# Fitting a helical minibinder to the loops of an SMI1/KNR4 family protein

A surface built largely from loops poses an awkward chemical problem: a binder must satisfy exposed backbone groups, hydroxyls and charges that water already solvates well, with little hydrophobic area to bury in return. The site considered here, on an SMI1/KNR4 family protein from Actinoplanes, was of this kind. All structures and binding effects described below were model predictions, and experiments might show something different.

Target sequence: MVLTDWHRLLTTAAGFQLRPGATEEDLALHEEQLAAVLPLQLRRLYLISDGVYDERGRWFVIWPLAELPGRNETEWAKDGPRRRELVAFGDDGTGGSFCVPRDGGPEVFLWDTLTTAPLWLANDLGDFWTSRTG

Starting minibinder, 91 residues: HHRELRRLERIERALDRELAALNRENEELQDELRELYREEERSGGGPSPELAMAIREAIADVIEVRAEIRAVFRQLWEVSEEQRRVRRAAQ

Modelled complex:
């Protein structure tokens, strides 16, 4: 089985500040709060770094795990039913949210208030990160 | 070198303040757009011309504020690059 090497991917690209990794206990807690299943690659990312800060634009491109329940609850309440099928884990710095399916599917989407539908970005987080930072 | 770094830090702080203000404006504009979309959904048969215009104007406002945010990102990046150049020259 080939596993995404998040330590390498996150440290190869310049301009990102990493944090201590979350624990498995943290992941279980926040998945329960989200009533969601995070895809394996996202769980592995959080075990390496609990959020990823973009030093260029000064925001968390990938949100700290503890922020996910509250941020998603806010967006689920504000946006329509299609948003409630997704879990946001980060944003593009200008208001678009990076999301994965709530059921643990691996695809990555952009949710943006300017559109009425999610925009497909990548087949999985590894491809997403490589495309965004490459 | 220290005076140059302090000057760059002051520029950086000003850009950070501008970015914070733009982020607040962006959030407000997006909330306005969401409310307009909710009103559009409640209308059932499509928006009135007045509502359609309000939606178009709100979209334009969001696009404009996002462009301003991206411009500040570019300026912050330029400041960061200059800080690195100054630090390297001090070695």

Two binder helices formed the starting interface. On the first, E12 and D16 paired with target R58, N26 and Q30 hydrogen-bonded to target T94 and T113 respectively, and D31, R34 and R38 met the patch around target K78 and D79. The second ran from target L114 past T94 to the region of R56 through W59. Each variant was made from, and compared with, the best design so far, called the parent.

## Around target T94

The first variant, R66K, came out far ahead in the prediction. On the second helix, arginine had hydrogen-bonded to the backbone of target T94, rested against T94 and L114, and formed a salt bridge with D112. Lysine kept these interactions and added a hydrogen bond to the T94 side chain, while binder I63 replaced I59 against target L114. The compact ammonium group probably suited this polar niche better than a broad guanidinium. This variant became the parent.

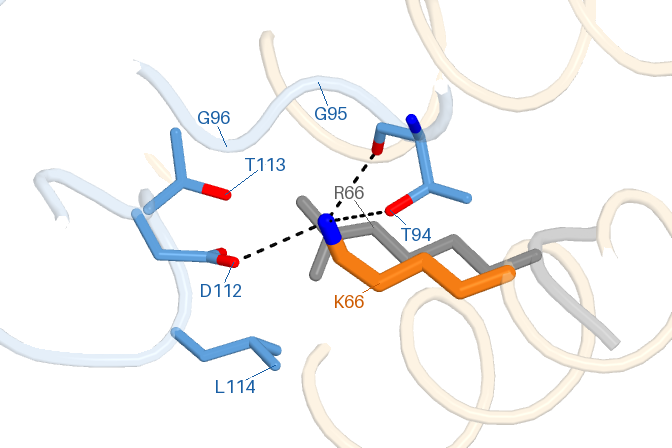
R66K beside target T94, D112 and L114, with the old side chain in gray, the new one in orange and target residues in blue. Here and below, any dashes link polar atoms that lie close in one sampled model; the text follows the consensus of the predictions, so the two can differ.

D16G/N26S, on the first helix, fell behind the parent in the prediction. Glycine removed a salt bridge to target R58, and serine only grazed target T94, whose backbone asparagine had hydrogen-bonded. Binder L76 also lost its contact with R58. Either missing polar link could have contributed, and the pair was not kept.

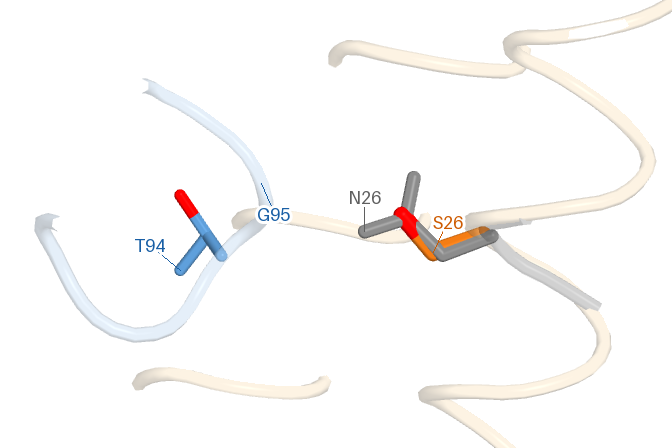
N26S beside target T94 and G95.

With I69G, the design finished far behind in the prediction. Isoleucine on the second helix had lain against target T94, whereas the glycine variant could not be placed reliably on the target. This single substitution suggested that the side chain mattered, whether by covering the threonine or by supporting a helix that glycine would loosen.

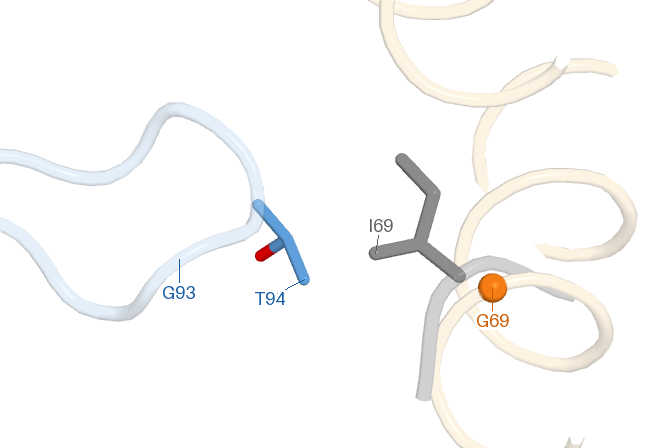
I69G laid onto the parent's pose, near target G93 and T94.

D16G/N26E came out far behind in the prediction. The parent's salt bridge to target R58 and hydrogen bond to the T94 backbone gave way to an uncertain binding arrangement. Because D16G had also accompanied N26S, the larger setback pointed to glutamate, which is longer than asparagine and, when charged, cannot donate a hydrogen bond to a backbone carbonyl.

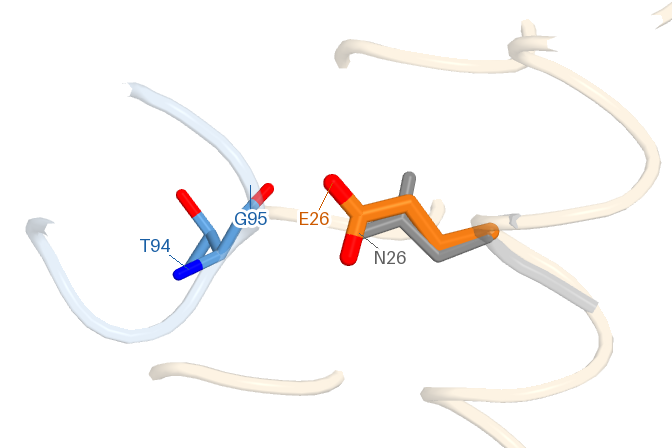
N26E superimposed on the parent's pose, with target T94 and G95.

## The flanks near target R58 and L114

The prediction put L19F/Y37G behind the parent. Both first-helix positions had been peripheral. Position 19 exchanged a faint contact with target G57 for one with G93, and position 37 lost its light touch on target T113 and L114. Binder R38 also lost its hydrogen bond to the target K78 backbone, perhaps because the neighbouring glycine made the helix more flexible, although the two substitutions were not separated.

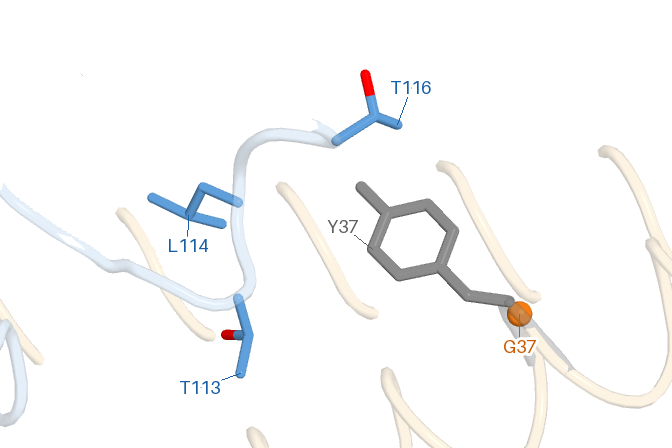
Y37G near target T113, L114 and T116.

E12W/L33Y trailed the parent in the prediction. Tryptophan gave up the salt bridge to target R58 and found no lasting partner. Leucine had nestled against target T113 and L114, but tyrosine met P118 and L119 instead, hydrogen-bonding to the P118 backbone. The binder shifted, with I63 and K66 leaving target L114 and K66 losing its bond to the T94 backbone. The new contacts apparently did not repay those displaced.

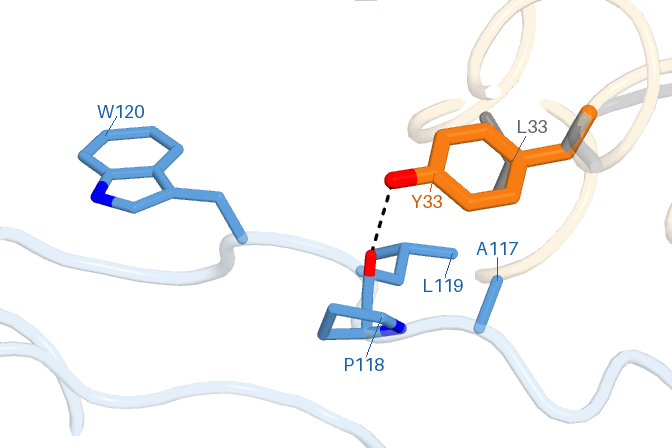
L33Y with the old binder laid onto the new pose, beside target A117, P118, L119 and W120.

Y37F/L76I came out about level in the prediction, and the parent was retained. Phenylalanine brushed target T113 and L114 as tyrosine had, while isoleucine on the second helix preserved leucine's contact with target R58. Neither the tyrosine hydroxyl nor the exact branching at position 76 seemed important.

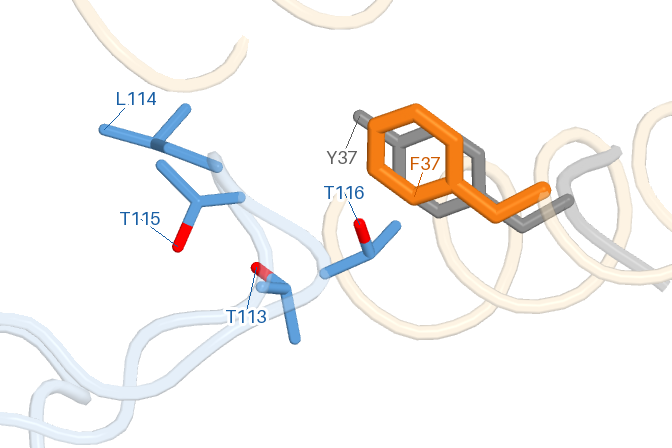
Y37F alongside target T113, L114, T115 and T116.

## Along the target's threonine-bearing loops

R70H/F73K left the prediction essentially unchanged and was not carried forward. Histidine lay against target T94 as arginine had. One helical turn along, phenylalanine had covered target G57, W59 and G93; lysine retained the G57 contact and hydrogen-bonded to the G93 backbone. A polar bond may therefore have compensated for lost aromatic packing.

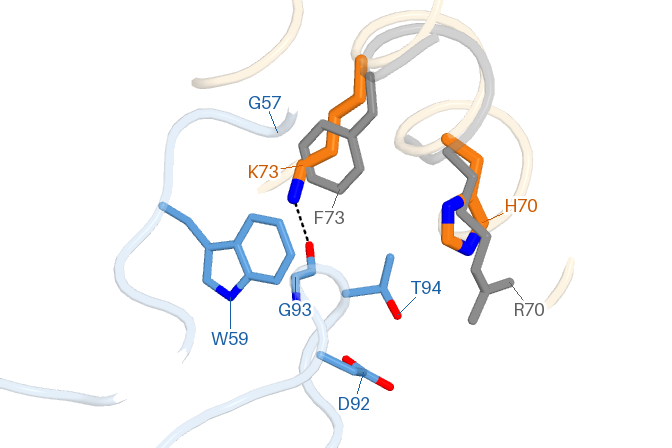
R70H/F73K with target G57, W59, D92, G93 and T94.

I59Y/K66Y landed far behind in the prediction, and no dependable complex emerged. In the parent, binder I59 had only skimmed target L114, whereas K66 had bonded to target T94 and D112. Replacing that cation with a bulky neutral ring was the likelier cause, though a contribution from position 59 could not be excluded.

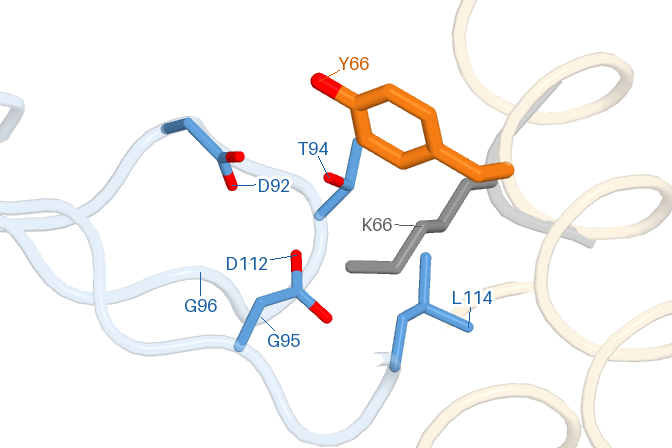
K66Y laid onto the parent's pose, among target D92, T94, D112 and L114.

Q30R/Y37W moved ahead in the prediction. Glutamine had contacted target T113 and hydrogen-bonded to it and to the T94 backbone. Arginine kept those links, added packing and a backbone hydrogen bond at target G95, and formed a salt bridge with D112. Tryptophan turned a marginal contact into a hydrogen bond to the target T113 backbone and packing against T115 and T116. Meanwhile, binder K66 gained a salt bridge with target D92 and lost its T94 backbone bond. Both larger side chains plausibly helped by reaching further along the loops, and they entered the new parent together.

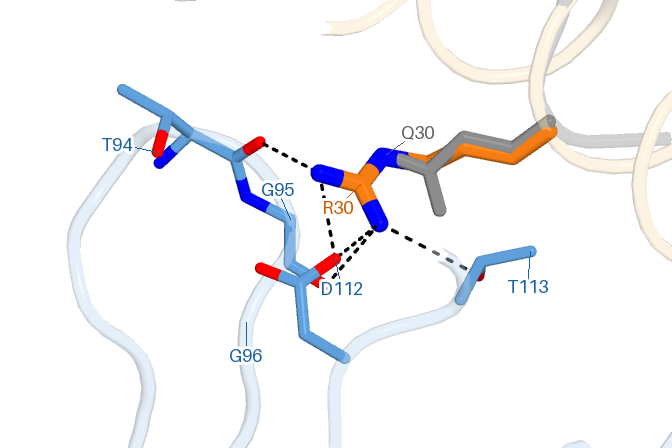
Q30R among target T94, G95, G96, D112 and T113.

Against this parent, L33H/I69S came out far behind in the prediction. Leucine had covered target T113 and L114, and isoleucine had covered T94; with both made polar, the binder had no well-defined placement. The result was consistent with a need for nonpolar packing on both helices, without showing which loss weighed more.

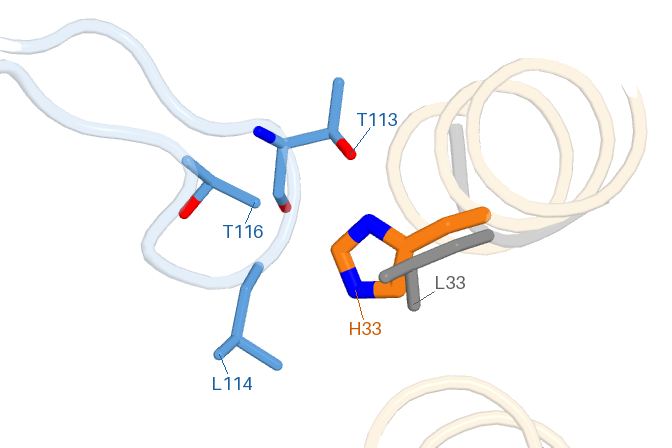
L33H beside target T113, L114 and T116.

## Across the site, from target K78 to G57

The prediction placed R34Y/W37S far behind. Tyrosine still lay against target K78 and removed the close approach of two positive charges, but it sacrificed arginine's salt bridge with D79. Serine retained none of tryptophan's contacts. Binder R30 also lost its hydrogen bonds to target G95 and T113, and binder D31 its salt bridge with K78, suggesting that the pair loosened this whole stretch of the first helix.

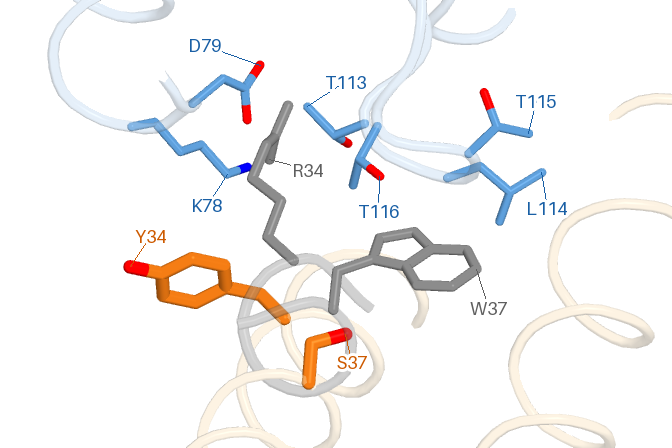
R34Y/W37S with target K78, D79 and T113 through T116.

I59K/F73Q came out ahead in the prediction and became the parent. Lysine lay against target L114, as isoleucine by then did, presumably using the hydrocarbon part of its side chain. Glutamine gave up phenylalanine's contacts with target W59 and G93 but stayed against G57 and hydrogen-bonded to its backbone. Binder R34 also gained packing against target D79. The new hydrogen bond offered a plausible explanation, but neither substitution was tested alone.

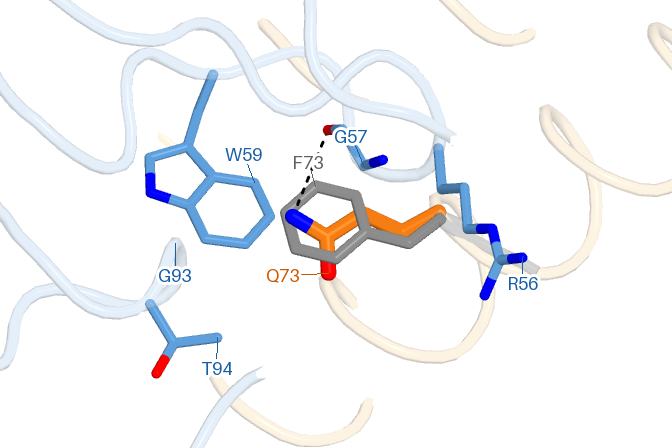
F73Q near target R56, G57, W59, G93 and T94.

## The centre, between target D92 and L114

L33A dropped behind in the prediction. Alanine no longer reached target T113 and L114, and the effects spread: binder W37 lost its bond to the T113 backbone, and binder K66 lost both its salt bridge to target D92 and its hydrogen bond to T94. Leucine thus appeared to seat the binder so that nearby polar groups could meet their partners.

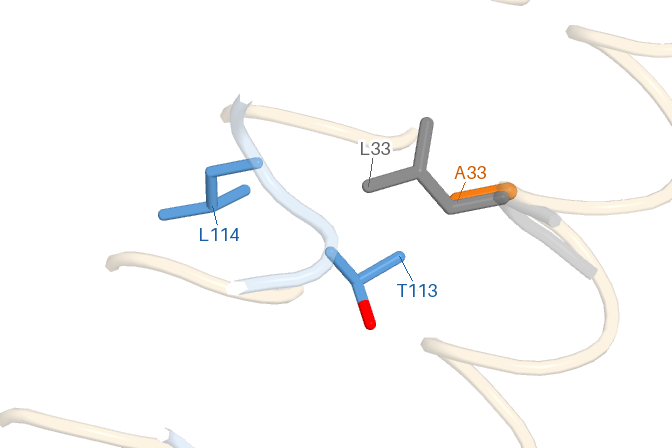
L33A facing target T113 and L114.

For R34L/K66L, the predicted result was far behind the parent, with no trustworthy binding geometry. Arginine had paired with target D79, while lysine had paired with D92 and D112 and hydrogen-bonded to T94. Leucine could supply none of these polar interactions, so hydrophobic bulk was probably a poor replacement for positive charge beside the aspartates.

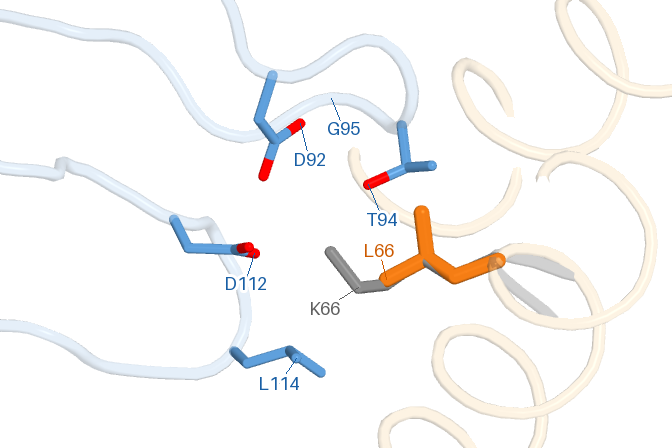
K66L overlaid on the parent's pose, with target D92, T94, G95, D112 and L114.

R70Q finished roughly even with the parent in the prediction and was not adopted. Glutamine stayed against target T94 but lacked the hydrogen bond that arginine now made to the D92 backbone. That bond, and the charge at position 70, appeared dispensable, in agreement with the earlier variant containing histidine there.

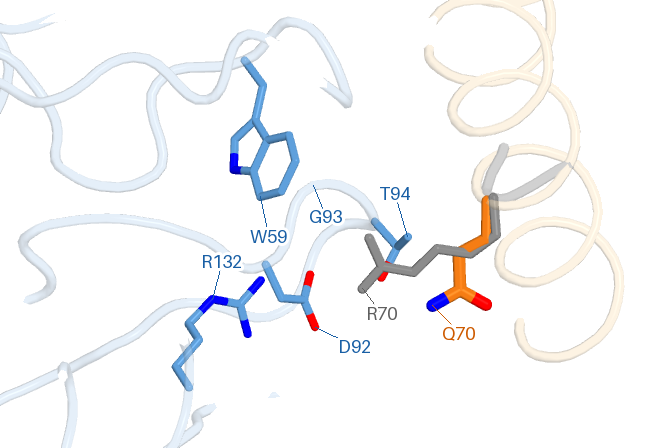
R70Q near target W59, D92, G93, T94 and R132.

V62W/R70F ended far behind in the prediction. Valine had rested against target L114 and arginine had contacted D92 and T94, but the variant's position on the target was too uncertain to assign contacts. Since position 70 had tolerated other residues, crowding by tryptophan at 62 was a reasonable suspicion, although phenylalanine at 70 might also have been unsuitable beside an aspartate.

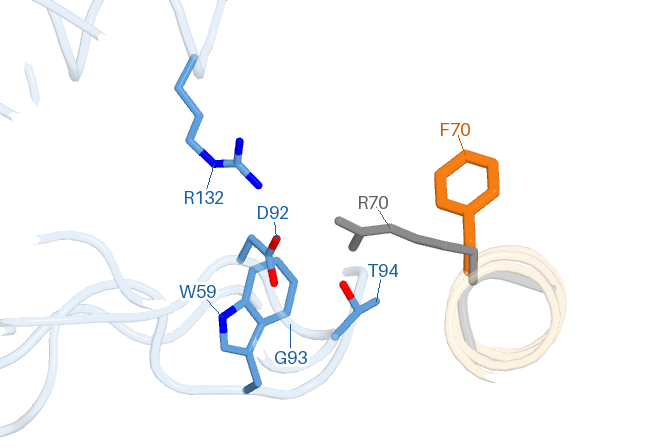
R70F laid onto the parent's pose, near target W59, D92, T94 and R132.

## What the target surface asks of a binder

The best design overall carried Q30R/Y37W/I59K/R66K/F73Q. It came out far ahead of the starting minibinder in the prediction, with a confidently modelled interface.

Final sequence: HHRELRRLERIERALDRELAALNRENEELRDELRELWREEERSGGGPSPELAMAIREAKADVIEVKAEIRAVQRQLWEVSEEQRRVRRAAQ

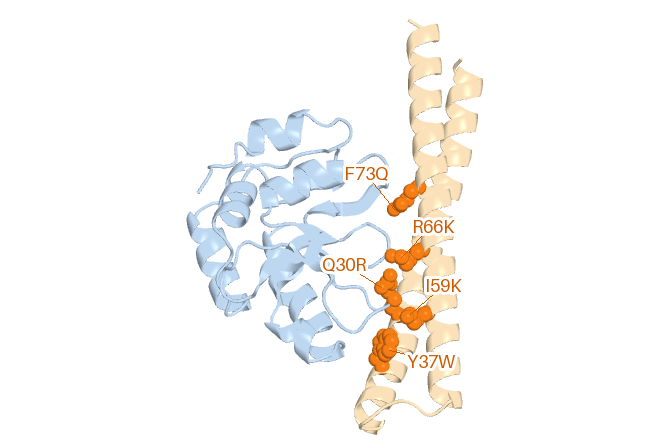
The whole final complex, with the target in pale blue, the binder in pale orange and side chains that differ from the start as orange spheres.

The predictions favored positive hydrogen-bond donors at the centre of the site. Lysine at binder position 66, the only gain isolated by a single substitution, engaged target D92, T94 and D112, and arginine at 30 linked the same loops. Around them, aliphatic side chains were preferred: binder L33 against target T113 and L114, and binder I69 against target T94, with V62 and I63 adding cover for target L114.

On the weaker evidence of paired substitutions, the predictions also favored tryptophan at binder position 37, amides at 26 and 73 that could bond to the target backbone, arginine at 34 opposite target D79, and acidic residues at 12 and 16 opposite target R58. Binder positions 70 and 76 allowed some latitude. The changes to avoid, as modelled, were shrinking 33 or 69 and, with less certainty about the individual cause, placing rings at 33, 62 or 66, an acid at 26 or a very small residue at 37, or removing the positive charges at 34 and 66.